# Designing a minibinder for a cyanobacterial methyltransferase

Target, methyltransferase type 12 from Cyanophyceae: MRFLKMIRYDYNLWVRIITNRECFKLLKELELSKLNALEISGNRYRQLGFQSYTQVNYPEFDICKERLPQTFNIIIAEQVFEHLLWPYRAGKNVYDMLEPGGYFLISTPFLVRIHNCPVDCSRWTETGLKYLLAECGFPLESIRTSSWGNRECVKANFKDWVLFGWYRPLHNEPNYPVQVWALAQKQQVRS

Starting binder: MKKAREILKKIQDLIKKLEEGGENASGKDYLDLMLAIAEMYELMSKHPKNPEMQEIFKEFLKAL

Here is the predicted structure of the unmutated complex.
């Protein structure tokens, strides 16, 4: 079944084990069945039981240049922003498509080799990602950032992406993140 | 090791439940499965030389 095949491949990449875990934990804090979701250039979260689920993909939709006419309660961009020519414009468009109190979940690499898809443009530390999101309009106090990585993982992935397996540690060395992620919440408004 | 076997059992039960549900499979069960898989990876990482843990992890991979 395609469902189990995706679990074996997508969840076995060493660089993604902890980021995937932590992003799912963040989503577990939310009442997903009440949220209308947009996922940008991905489908990892499609089966989580959102109230509604919309997916957009490049090049038919370019988050740097346009918005959908709808608004959403949560927008997800997993491993997208590093490939964007205009990530601030994209973040502003995300902010504008969120309802008040809506969430933006973003993950993006840091200490990994250049990987064009079709280009590779940007890397952010936790602080860099926090201030990118704040400049897009999210309140600083609403932006929760995290990162994960270690030197063994960084070095092992210089040539090819390696799978998790025997003797591949998952401890965190904060100065050597391979992945950075954030959950931000747009301002609530009293009606 | 007791915890690792409990997590393996949970994973096996969730996979079966999700397969039986088909298109009606629960999003909550899918999320619980993803988190249980992550916990198994963490236990393997902490005990990589333990022979019982290695055997449990092999059984886990067969369940996927």
């Amino acid at each position: 079944m395609r469902f189990l095949k995706m679990i074996r491949y997508d969840y076995n990449l060493w660089v993604r084990i902890i980021t995937n875990r932590e992003c799912f934990k963040l989503l577990k804090e939310l009442e997903l069945s009440k949220l209308n979701a947009l996922e940008i250039s991905g489908n990892r979260y499609r089966q989580l039981g959102f109230q509604s689920y919309t997916q957009v993909n490049y090049p038919e939709f370019d988050i740097c240049k346009e918005r959908l006419p709808q608004t959403f309660n949560i927008i997800i961009a997993e491993q997208v922003f590093e490939h964007l020519l205009w990530p601030y414009r994209a973040g502003k468009n995300v902010y504008d498509m969120l309802e008040p109190g809506g969430y933006f979940l973003i993950s993006t690499p840091f200490l990994v080799r250049i990987h064009n898809c079709p280009v590779d443009c940007s890397r952010w530390t936790e602080t860099g990602l926090k201030y990118l999101l704040a400049e897009c309009g999210f309140p600083l106090e609403s932006i929760r950032t995290s990162s994960w990585g270690n030197r063994e993982c960084v070095k092992a992935n210089f040539k090819d992406w390696v799978l998790f397996g025997w003797y591949r540690p998952l401890h965190n060395e904060p100065n050597y993140p391979v992945q950075v992620w954030a959950l931000a919440q747009k301002q609530q408004v009293r009606s | 090791m007791k915890k690792a076997r409990e997590i393996l059992k949970k994973i096996q039960d969730l996979i079966k439940k999700l397969e039986e549900g088909g298109e009606n499979a629960s999003g909550k069960d899918y999320l619980d499965l993803m988190l249980a898989i992550a916990e198994m990876y963490e236990l393997m990482s902490k005990h990589p030389k333990n022979p019982e843990m290695q055997e449990i992890f092999k059984e886990f991979l067969k369940a996927l």

All structures and binding effects described here came from computation, not measurement.

## Candidate 1

Valine in place of the binder's Leu18 and Leu33, with lysine in place of Met34, was predicted to impair binding severely relative to the starting design, the initial reference. Lys34 still lay against target Ile7 and Phe24, where its charge probably suited the nonpolar surface less well than methionine had. Elsewhere, binder Tyr41 lost its hydrogen bond to target Asn12.

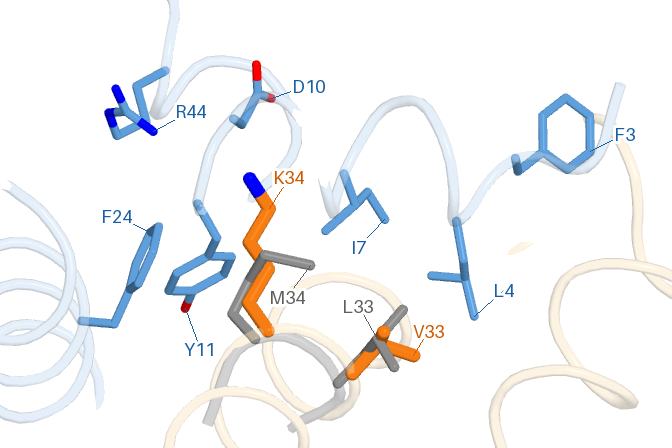
Lysine in place of Met34 and valine in place of Leu33 near target Ile7, Tyr11 and Phe24, with old side chains gray, new ones orange and target residues blue. In every panel, a dashed line is a polar contact in that particular model; only those that persist from model to model count as bonds in the text.

## Candidate 2

With tyrosine in place of Gly27, arginine in place of Tyr41, aspartate in place of Glu42 and valine in place of Lys49, predicted affinity was far lower. No reliable complex emerged. In the reference, Tyr41 packed against target Tyr11, Ile17 and Phe164, while Glu42 formed a salt bridge with target Arg21. Arginine may have mismatched that hydrophobic patch, and the shorter aspartate may have fallen short of its partner.

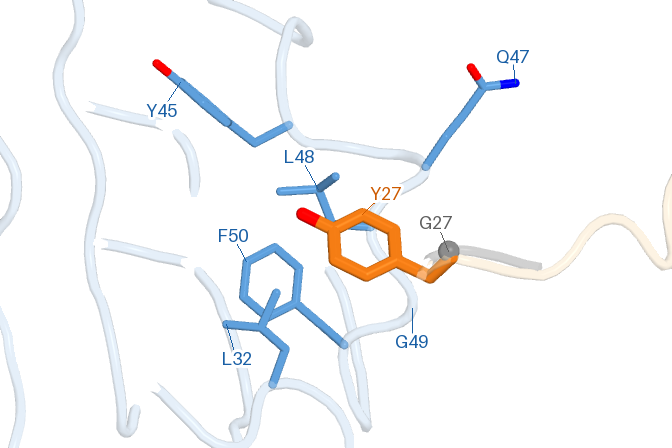
Tyrosine in place of Gly27, overlaid on the reference pose, near target Gln47, Leu48 and Gly49.

## Candidate 3

For methionine in place of Tyr41 and glutamate in place of Lys49, modelled binding deteriorated sharply. Met41 kept tyrosine's packing partners but, lacking a hydroxyl, lost the hydrogen bond to target Asn12. Glu49 still touched target Tyr167. Hydrophobic bulk alone seemed insufficient at position 41, although the charge reversal at 49 could also have contributed.

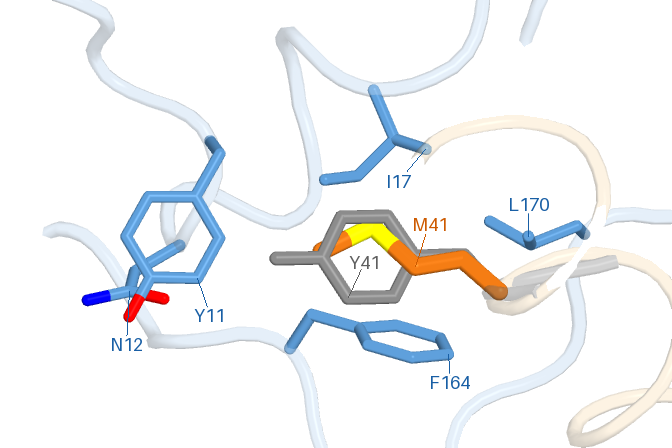
Methionine in place of Tyr41 among target Tyr11, Asn12, Ile17 and Phe164.

## Candidate 4

Given methionine in place of Leu35, proline in place of Ser45 and leucine in place of Gln54, the binder was expected to bind much less strongly. Its position on the target became uncertain. Ser45, in the second helix, had hydrogen-bonded to the backbone of target Leu170. Proline cannot donate such a bond and may also have distorted the helix.

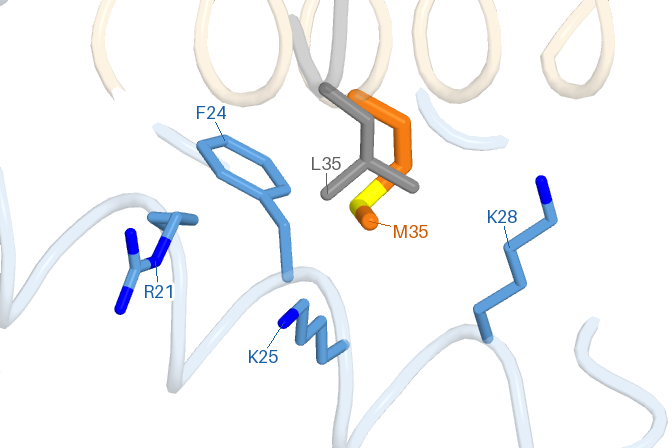
Methionine in place of Leu35 near target Phe24, Lys25 and Lys28.

## Candidate 5

Between the reference and a candidate with glutamine in place of Leu35 and leucine in place of Met44, the better predicted binder was the reference, by far. The candidate could not be placed reliably. Leu35 had rested on target Phe24, Lys25 and Lys28, and Met44 on target Phe164 and Trp166. Aromatic rings and lysine stems offer nonpolar surfaces, so polar glutamine was plausibly a poor match.

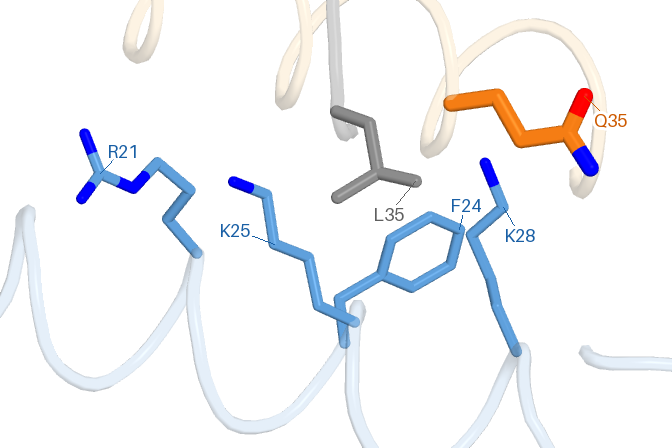
Glutamine in place of Leu35 near target Phe24, Lys25 and Lys28.

## Candidate 6

Glutamine in place of Gly27, leucine in place of Tyr41, tryptophan in place of Pro48 and valine in place of Lys49 were predicted to weaken binding greatly. No dependable model resulted. Position 41 again lost its ring and hydroxyl, while both loop residues that had met target Tyr167 changed shape, leaving several possible causes.

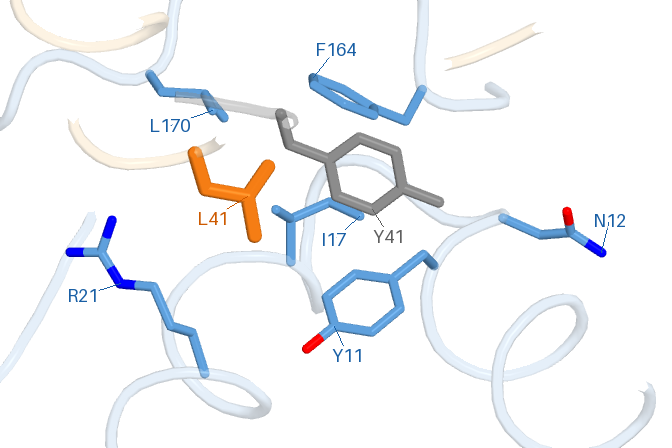
Leucine in place of Tyr41 near target Tyr11, Asn12, Ile17 and Phe164.

## Candidate 7

With valine in place of Ile7 and alanine in place of Met44, computed affinity was higher, and this candidate became the reference. Binder position 7 made no lasting target contact before or after. Ala44 kept target Phe164 but gave up Trp166. Binder Ser45 gained a hydrogen bond to the backbone of target Arg168, and binder Glu42 now packed against target Arg21. The smaller side chain may have let the helix settle closer.

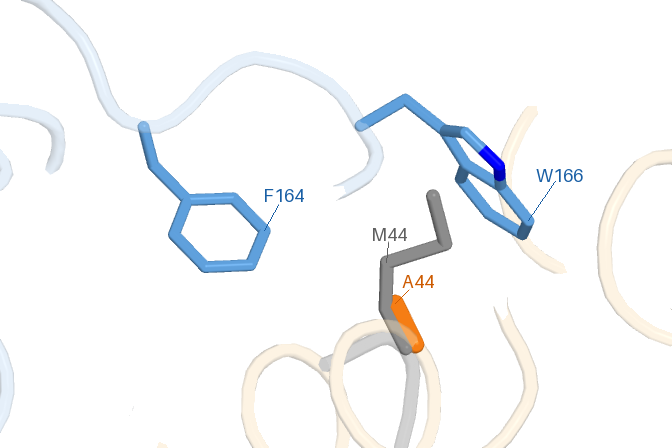
Alanine in place of Met44 beside target Phe164 and Trp166.

## Candidate 8

For aspartate in place of Ser45, histidine in place of Gln54 and arginine in place of Leu64, predicted binding worsened greatly. Asp45 kept the hydrogen bond to target Leu170 and touched Pro169, but lost the bond to Arg168. His54 added a hydrogen bond to target Trp166. Arg64 lay close to target Arg8, so repulsion in this pose may have contributed.

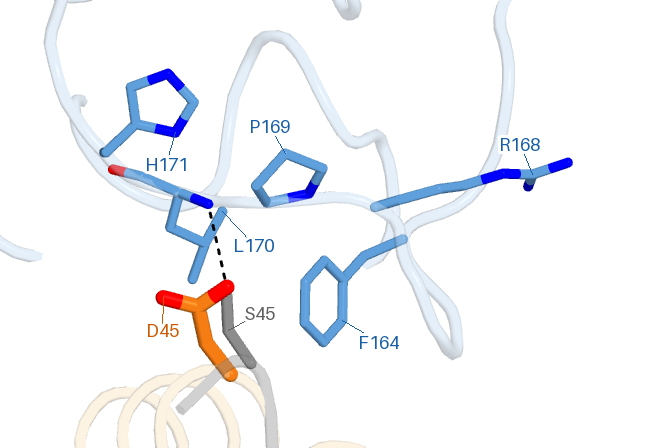
Aspartate in place of Ser45 beside target Arg168, Pro169 and Leu170.

## Candidate 9

Carrying phenylalanine in place of Leu35 and Gln54, aspartate in place of Ala44 and valine in place of Leu64, the binder was expected to bind far more weakly. No convincing arrangement was found. Asp44 would have put a charge against target Phe164, and Phe35 may have crowded target Phe24 and Lys25.

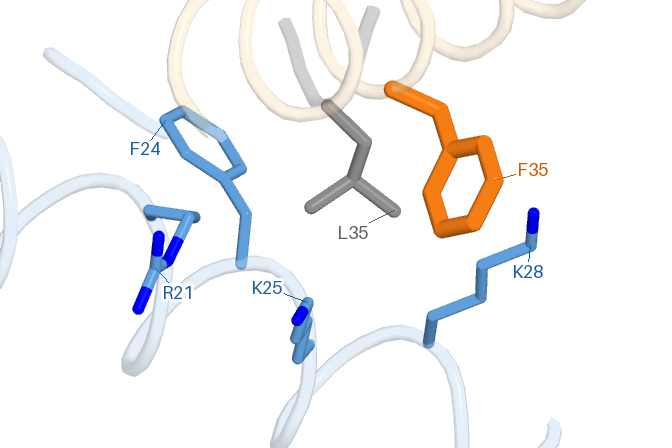
Phenylalanine in place of Leu35 near target Phe24, Lys25 and Lys28.

## Candidate 10

Of the reference and a candidate with alanine in place of binder Lys28, aspartate in place of Ser45 and histidine in place of Gln54, the predictions strongly favored the reference. Ala28 only grazed target Leu48. Asp45 again held target Leu170 but not Arg168, and His54 rested on target Trp166. These modest shifts did not explain so large a decline.

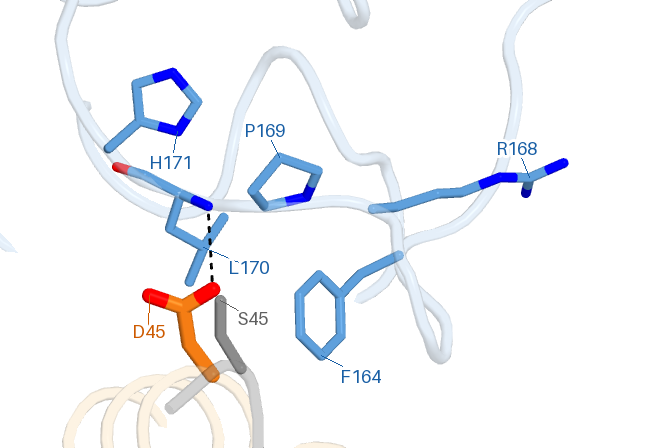
Aspartate in place of Ser45 near target Phe164, Arg168 and Leu170.

## Candidate 11

Aspartate in place of Ser45, tyrosine in place of His47, histidine in place of Gln54 and lysine in place of Leu61 were predicted to improve binding, and all were carried into a new reference. Tyr47 and Lys61 lightly touched target Trp166 and Asn12, respectively. Asp45 packed on target Pro169 and Leu170, and binder Pro48 gained a backbone hydrogen bond to target Tyr167, perhaps securing this target loop. Asp45 and His54 had also appeared in candidates 8 and 10, so the accompanying replacements apparently decided the outcome.

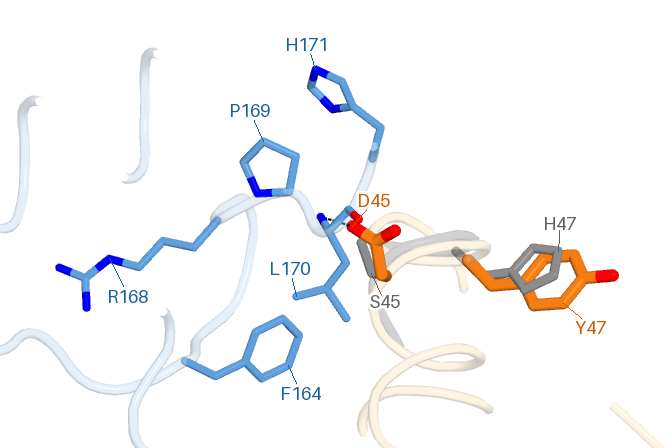
Aspartate in place of Ser45 and tyrosine in place of His47 near target Phe164, Pro169 and Leu170.

## Candidate 12

With isoleucine in place of Lys49 and glutamate in place of Leu64, modelled affinity was lower. Ile49, like lysine, merely brushed target Tyr167, while Glu64 made fuller contact with target Leu4. The cost may have been indirect: hydrogen bonds from binder Tyr41 to target Asn12 and from binder Pro48 to target Tyr167 disappeared.

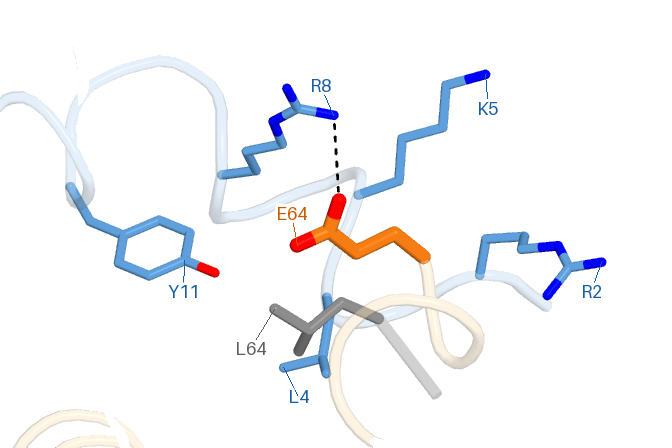
Glutamate in place of Leu64 near target Leu4, Lys5 and Arg8.

## Candidate 13

For phenylalanine in place of Leu31, methionine in place of Ile37 and alanine in place of Tyr41, computed binding fell steeply. The complex could not be modelled with confidence. Leu31 had fitted among target Phe24, Lys28 and Leu48, where a ring may have been too bulky. Alanine could not have matched tyrosine's coverage of target Ile17 and Phe164.

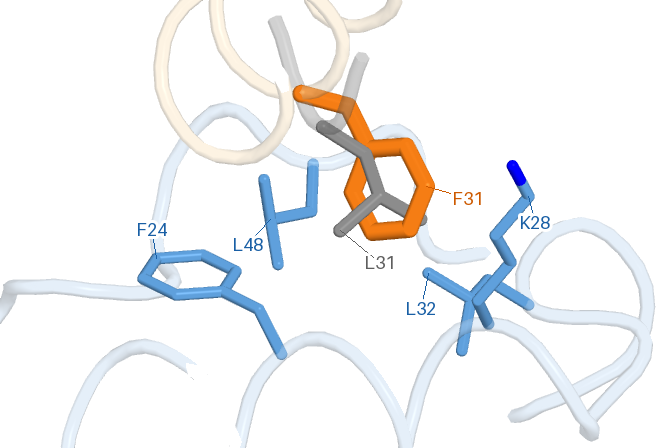
Phenylalanine in place of Leu31 among target Phe24, Lys28, Leu32 and Leu48.

## Candidate 14

Given glutamine in place of Ala38 and glycine in place of Tyr41, the binder was expected to bind much less tightly. No trustworthy pose emerged. Ala38 had sat against target Arg21, possibly with little room to spare. Glycine removed the aromatic side chain altogether and tends to destabilize helices.

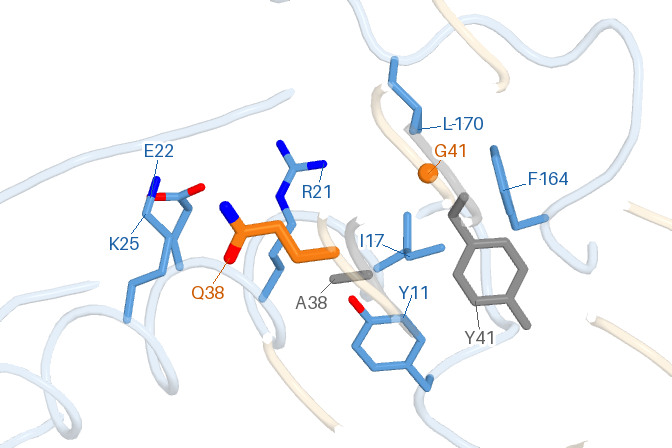
Glutamine in place of Ala38 and glycine in place of Tyr41 near target Ile17, Arg21 and Phe164.

## Candidate 15

Between the reference and a candidate with threonine in place of Glu42, glutamate in place of Pro48 and arginine in place of Leu64, the better predicted binder was the candidate, which became the reference. Thr42 exchanged the salt bridge with target Arg21 for a hydrogen bond. Glu48 kept proline's packing on target Trp166 and Tyr167 and hydrogen-bonded to the latter's backbone. Binder Ile15 regained contact with target Leu4, lost in candidate 11. Arg64 only skimmed target Arg8 and Asn12, so any repulsion suspected in candidate 8 apparently depended on context.

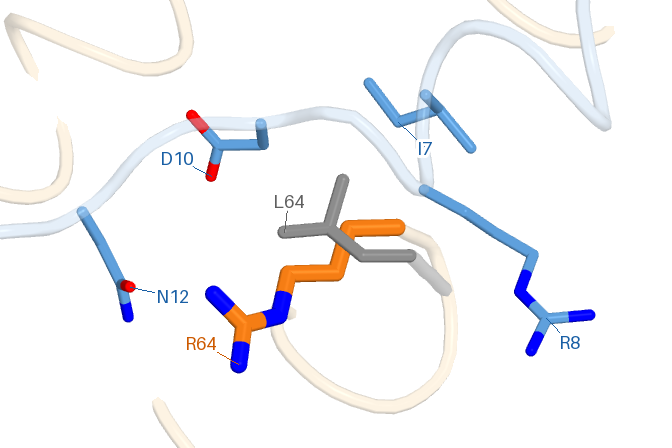
Arginine in place of Leu64 near target Ile7, Arg8, Asp10 and Asn12.

## Candidate 16

Asparagine in place of Gly27 and Arg64, serine in place of Tyr30 and isoleucine in place of His54 were predicted to damage binding severely. The binding geometry was left unresolved. Tyr30 had covered target Gln47 and Leu48, and His54 had rested on target Trp166, so losing these rings may have loosened both ends of the interface.

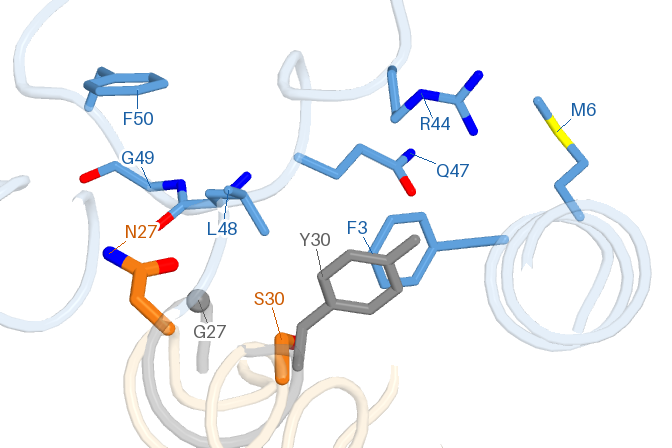
Serine in place of Tyr30 and asparagine in place of Gly27 near target Phe3, Gln47 and Leu48.

## Candidate 17

With glutamate in place of Asp32, leucine in place of Glu48, arginine in place of Met53 and tyrosine in place of Phe60, expected affinity was far lower. No credible complex was obtained. Leucine's side chain could not hydrogen-bond to target Tyr167, arginine brought charge toward target Trp166, and the longer Glu32 may have disturbed the salt bridge with target Lys28.

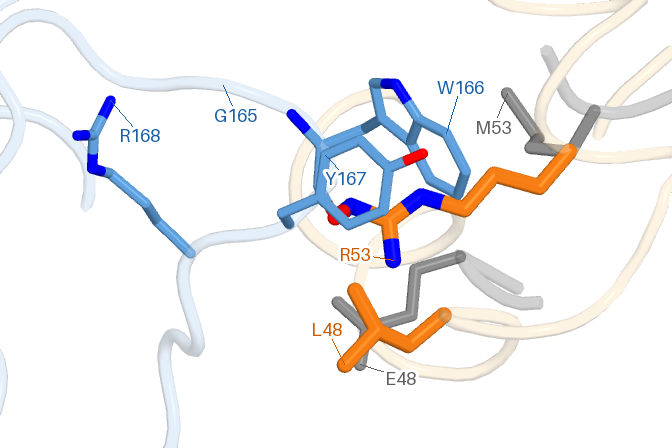
Leucine in place of Glu48 and arginine in place of Met53 near target Trp166, Tyr167 and Arg168.

## The final design and the target's preferences

Candidate 15 was best overall, with a confidently modelled interface and predicted binding far better than the starting design's.

Final binder: MKKAREVLKKIQDLIKKLEEGGENASGKDYLDLMLAIAEMYTLADKYEKNPEMHEIFKEFKKAR

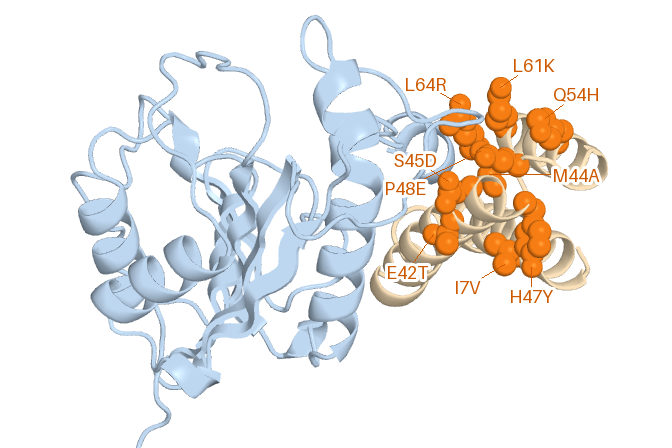
The final complex, with the target pale blue, the binder pale orange and side chains differing from the start as orange spheres.

The predictions favored a largely nonpolar face on the binder's second helix: Leu31, Met34 and Leu35 around target Phe24, Tyr30 against target Gln47 and Leu48, and Tyr41 on target Ile17 and Phe164. Every candidate replacing Tyr41 or Leu35 fared far worse, though always alongside other replacements. Small residues suited positions 38 and 44, facing target Arg21 and Phe164.

Around this core, binder Ile15 and Leu18 covered target Leu4 and Phe3, while binder Met53, His54 and Phe57 gathered on target Trp166. Polar side chains supplied specific links: Asp32 to target Lys28, Thr42 to target Arg21, and Asp45 and Glu48 to the target backbone at Leu170 and Tyr167.

The predictions argued against charge at binder positions 34 and 44, proline at 45, extra bulk at 27, 31 and 38, and removing the ring at 30 or 41. Because replacements were always combined, these preferences remained inferences.